A protein surface built mainly of β-strands sets a binder an awkward chemical problem: aromatic and aliphatic side chains lie exposed beside lysines and hydroxyl groups, and covering the first kind must not strand the second without water or a partner. Such was the site on the TATA-box-binding protein of Methanomicrobiales, approached here with a helical minibinder of 82 residues. All structures and outcomes described were model predictions, and none came from experiment.

Target sequence: MRKLEIVNVVATGTLTESLDLEKLHQNLPGTVKSTSHWLKYRLPENNKYIAFYKSGKFLLTGKDVLDKQDELCARILDILRKADVAYTLDHLTINNIVCKTSVKLNKSLDVIIEQADPKKGSYEPEQFPGLIYKDWGVSFLLFSSGSVIITGAKKIEESQNGFNNFVQFLSKI

Starting binder: GDRDFRELIREMLEEARDLARRGAYDEAVEVLYGIAAEMDDPGEDSPEFSEFFEAVLAFHALGDFELLQEVVENLYDYFSDQ

Every swap was made in the binder, and each mutant was compared with its parent, the best design up to that point.

Leu8Phe altered a first-helix residue that rested on the target's His37. As far as binding went, the swap was predicted to be beneficial, and the mutant became the parent. Phe8 kept that contact, perhaps offering the imidazole a broader, flatter face, and the binder's Ala61 gained contact with the target's Ile149.

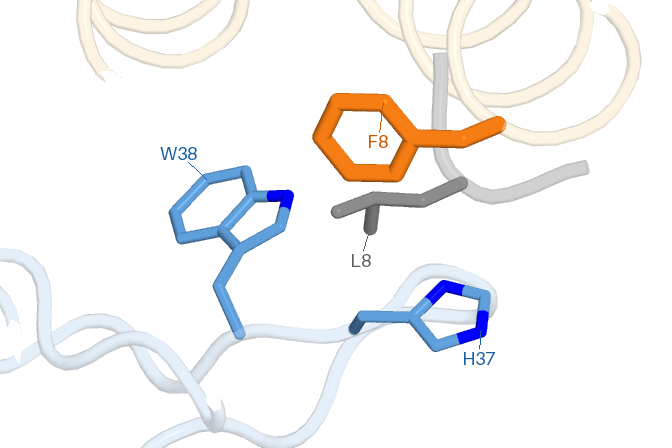
Leu8Phe beside the target's His37 and Trp38, with the old side chain gray, the new one orange and target residues blue. Here and below, any dashes link polar atoms that lie close in one sampled model; the description keeps to bonds found in a majority of the models.

Glu11Phe + Ala55Leu changed a first-helix glutamate that grazed the target's Thr35, Ser36 and His37, and a third-helix alanine lying against its Phe128. The pair greatly weakened the modelled interaction. No reliable bound arrangement emerged, so neither swap could be singled out.

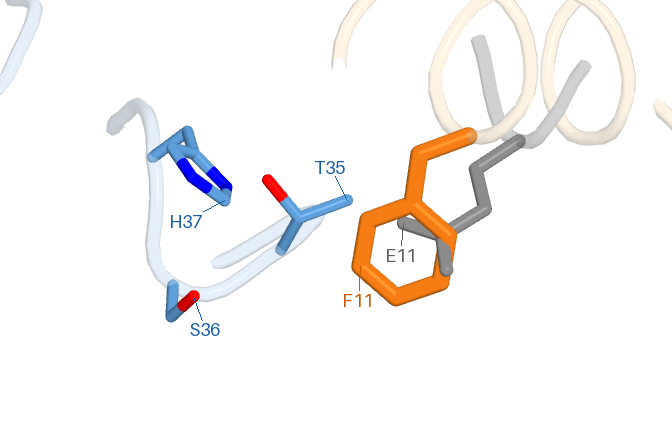
Glu11Phe with the target's Thr35, Ser36 and His37.

In Glu15Arg + Ala61Leu, the first-helix glutamate had touched the target's Trp38 and paired with Lys40, while the third-helix alanine had met Val7 and Ile149 and hydrogen-bonded through its backbone to Lys100. This was likely a far poorer binder than the parent, and the model could not place it with confidence. Repulsion from Lys40 or crowding by the leucine could have been responsible.

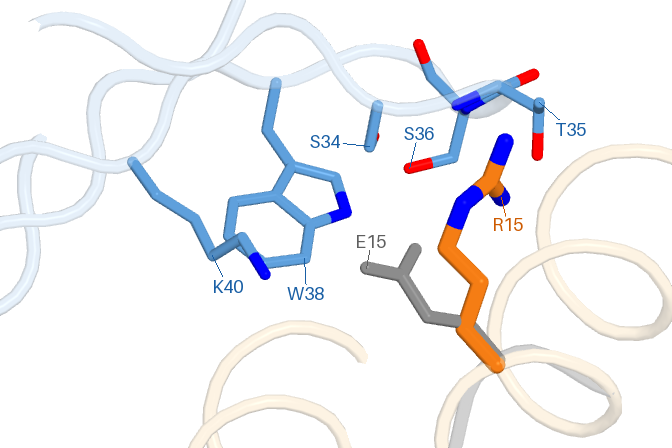
Glu15Arg, laid onto the parent's pose, near the target's Ser34, Trp38 and Lys40.

Ala37Glu + Ala58Leu enlarged a second-helix alanine whose backbone bonded to the target's Lys57, and a third-helix alanine nestled among its Leu141, Phe143 and Ile149. Against the target, this form performed far worse in the model, with no trustworthy pose. The space around binder position 58 may have been too tight for leucine, though the glutamate could also have contributed.

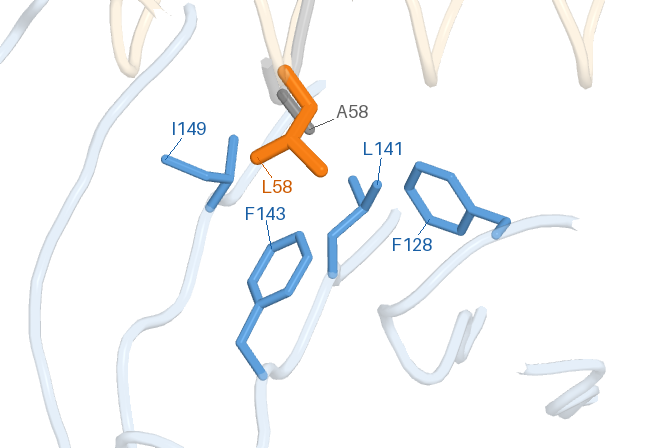
Ala58Leu among the target's Phe128, Leu141, Phe143 and Ile149.

Glu11Thr shortened the side chain that brushed the target's loop from Thr35 to His37. The mutant was predicted to be less able to bind. Threonine settled against Thr35, while the binder's Ala58 lost the target's Ile149. The longer glutamate may have reached the loop's polar groups more easily.

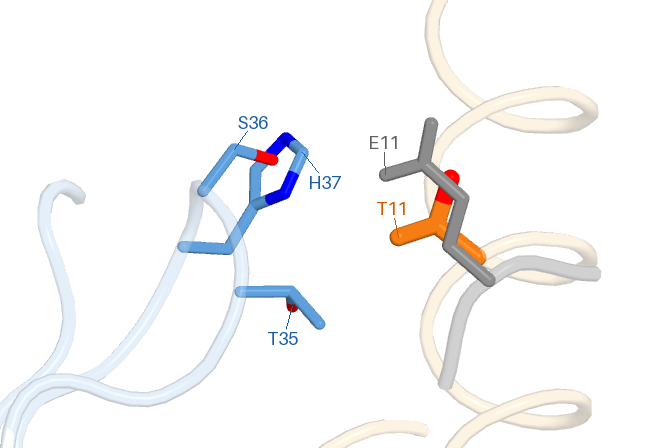
Glu11Thr next to the target's Thr35, Ser36 and His37.

Glu30Phe + Leu57Ile replaced a second-helix glutamate lying on the target's Tyr49 and a third-helix leucine that only skimmed its Asn96, Val98 and Thr151. For predicted binding the combination was beneficial, and both swaps were carried forward. Phe30 spread across the target's Trp38, Tyr49, Ile50, Ala51, Leu59 and Thr61, and Ile57 met Val98. The binder's Gly34 gained a backbone hydrogen bond to the target's Tyr53, although its Glu27 lost a salt bridge to Arg42. A ring plausibly suited this largely nonpolar patch better than a carboxylate, but neither swap was tested alone.

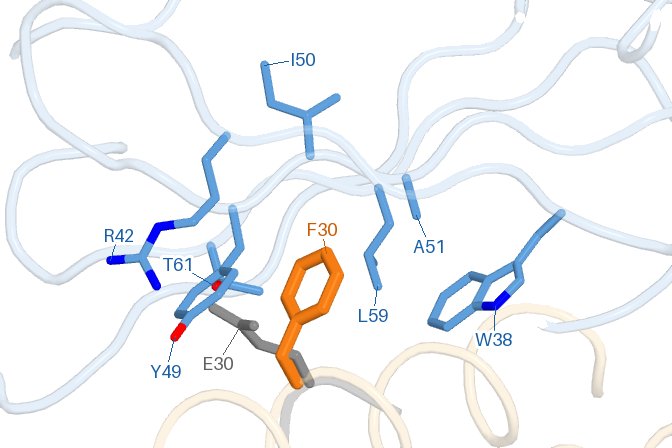
Glu30Phe with the target's Trp38, Tyr49, Ile50, Ala51, Leu59 and Thr61.

Phe8Glu + Glu54Asp exchanged the ring on the target's His37 and shortened a third-helix glutamate that bonded to its Lys134 and Ser139. Together they weakened the computed interaction. Glu8 still touched His37, and Asp54 kept the salt bridge and met Leu141, but the Ser139 hydrogen bond was gone. Either lost aromatic surface or shorter reach might have mattered.

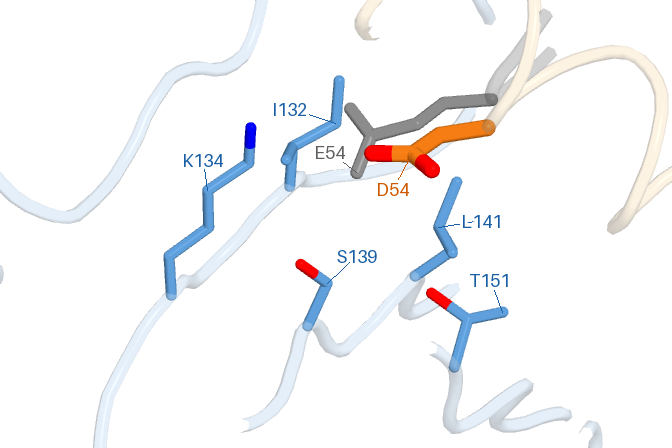
Glu54Asp near the target's Lys134, Ser139 and Leu141.

Phe8Gln + Ala58Leu again changed the partner of the target's His37, along with the alanine that now lay against its Phe128 and Phe143. The result was likely a much poorer binder, lacking any dependable pose. Both mutants carrying Leu58 had behaved this way, which suggested crowding without isolating it.

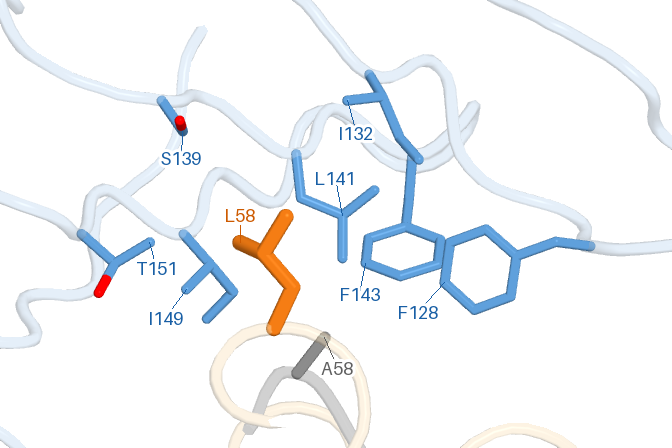
Ala58Leu with the target's Phe128, Leu141, Phe143 and Ile149.

His60Trp concerned a third-helix residue with no steady hold on the target. This form was computed to perform far worse than the parent and could not be docked convincingly. The contacts gave no explanation, though the bulky indole may have disturbed the binder's own packing.

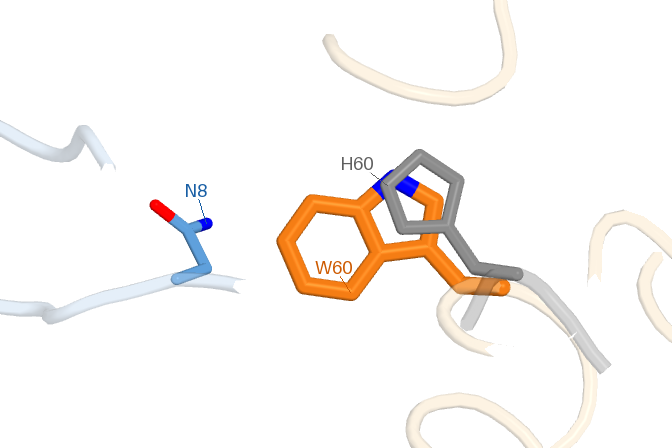
His60Trp near the target's Asn8.

Ala37Val + Ala55Gly changed the alanine bonded by its backbone to the target's Lys57 and the one resting on Phe128. The pair was expected to leave the binder less able to bind. Val37 touched the target's Thr12, Lys57 and Leu59 but lacked the backbone bond, and Gly55 scarcely reached Phe128. The binder's Gly34 and Glu54 also lost their hydrogen bonds, suggesting a shift in seating that the new contacts did not repay.

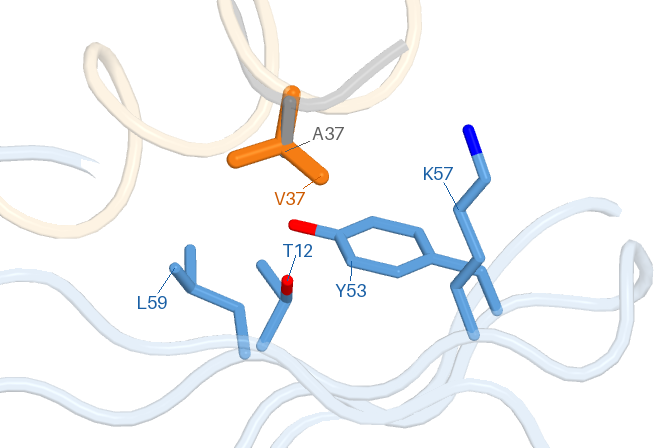
Ala37Val with the target's Thr12, Tyr53, Lys57 and Leu59.

Ala37Ile changed the same neighbor of the target's Lys57, this time alone. In the prediction it was detrimental to binding. Isoleucine kept the backbone bond and reached the target's Thr12 and Asn95, yet the bonds from binder Gly34 to Tyr53 and from binder Glu54 to Ser139 disappeared again. A branched side chain here probably nudged the helices out of position.

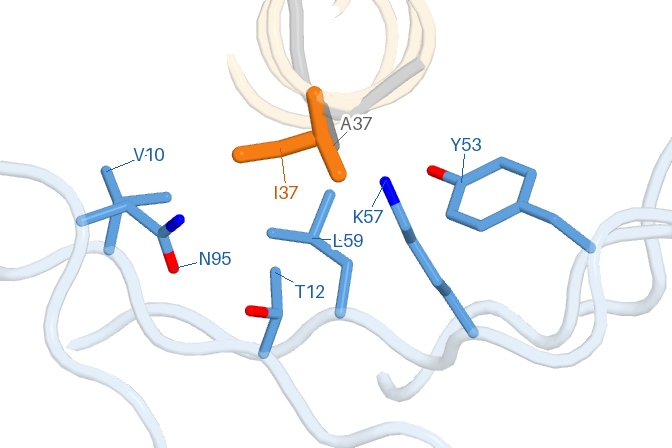
Ala37Ile near the target's Thr12, Tyr53, Lys57 and Asn95.

Glu27Asp + Glu38Leu altered two second-helix glutamates, the first paired with the target's Lys40 and touching Tyr49, the second lying on Tyr53. The swaps sharply weakened the predicted interaction. Both tyrosine contacts survived, but Asp27 paired with the target's Arg42 instead, and the hydrogen bonds of binder Gly34 and Glu54 were lost. The length and charge of these acids may have helped hold the helix in register.

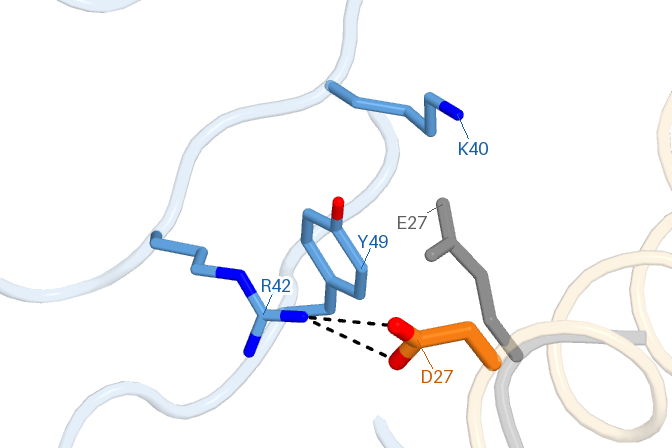
Glu27Asp with the target's Lys40, Arg42 and Tyr49.

Phe8Met put a flexible chain in place of the ring on the target's His37. It was likely a poorer binder than the parent. Met8 retained the contact, and the binder's Met12 even gained the target's Ser36. As with the original leucine, a nonpolar side chain seemed less suited to the histidine than an aromatic face.

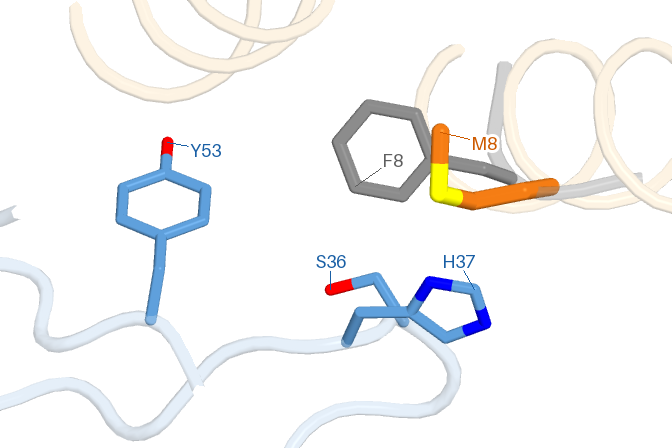
Phe8Met beside the target's Ser36, His37 and Tyr53.

Ala24Glu added a charge in a binder loop that had no lasting contact with the target. The mutant performed worse in the model. The glutamate found no partner either, so the contacts left the result unexplained.

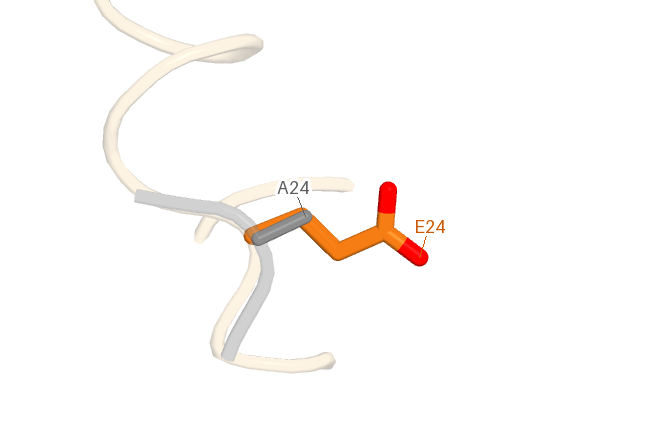
Ala24Glu, with no target residue close enough to be drawn.

Asn74Arg lengthened a fourth-helix residue that had not steadily touched the target. It was predicted to leave the binder better able to bind, and the mutant became the parent. Arg74 hydrogen-bonded to the backbone of the target's Gln127, presumably bridging a gap too wide for asparagine.

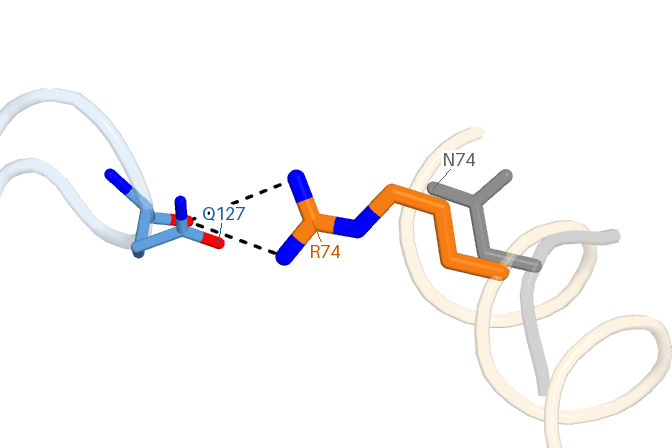
Asn74Arg with the target's Gln127.

Tyr33Asn + Ala55Gln replaced a second-helix tyrosine on the target's Val10 and the alanine on its Phe128. As far as modelled binding went, the pair was beneficial, and both were kept. Each new residue retained its predecessor's partner; the binder's Ala61 gained the target's Val7, while Arg74 lost its hydrogen bond. The helices may have settled differently, but the contacts did not show which swap helped.

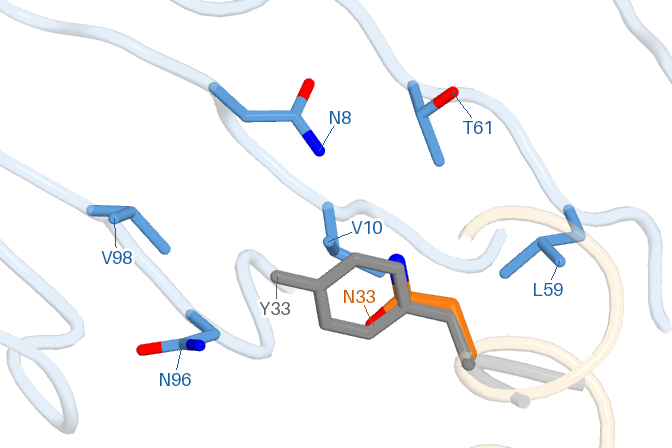
Tyr33Asn near the target's Asn8, Val10 and Leu59.

Glu38Asp + Met39Leu changed a glutamate that lay on the target's Tyr53 and now paired with Lys57, together with an adjoining loop methionine that made no steady contact. They weakened the predicted interaction. Asp38 hardly reached Tyr53 and formed no salt bridge, Leu39 remained unengaged, and the binder's Ala37 lost its bond to Lys57. Aspartate was probably too short, though the leucine's part was unknown.

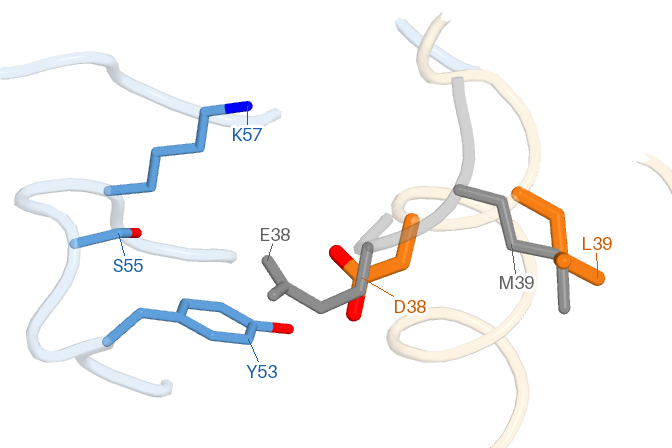
Glu38Asp + Met39Leu with the target's Tyr53, Ser55 and Lys57.

The best design overall therefore carried Leu8Phe + Glu30Phe + Tyr33Asn + Ala55Gln + Leu57Ile + Asn74Arg. It was predicted to bind far better than the starting design, with a confidently modelled interface.

Final binder: GDRDFREFIREMLEEARDLARRGAYDEAVFVLNGIAAEMDDPGEDSPEFSEFFEQVIAFHALGDFELLQEVVERLYDYFSDQ

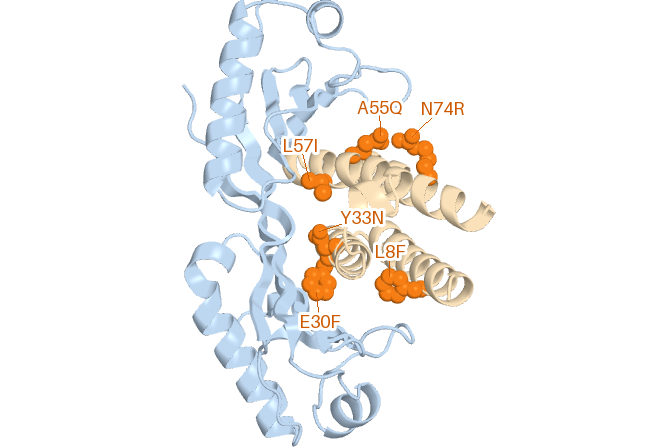
The whole final complex, with the target pale blue, the binder pale orange and the side chains that differ from the start as orange spheres.

The predictions favored phenylalanine at binder position 8, against the target's His37, and, as part of a double swap, at position 30, over the patch from Trp38 to Leu59. On the third helix, binder Ile57 covered the target's Val98, while Ala58, Phe59, Ala61 and Leu62 met the nonpolar surface around its Phe128, Phe143 and Ile149. Full-length glutamates were favored at binder positions 15 and 27 for the target's Lys40, at 38 for Lys57, at 54 for Lys134 and Ser139, and at 11 for the His37 loop. Arginine was favored at binder position 74 although its hydrogen bond did not persist, and Asn33 and Gln55 were favored together.

What the predictions disfavored was bulk where the helices lay close to the target: at binder position 37 and, on evidence from double swaps only, at 58 and 61. Tryptophan at 60, glutamate at 24 and mutants with shortened acids also fared poorly. Added contacts did not by themselves improve predicted binding, particularly when they came at the cost of existing hydrogen bonds.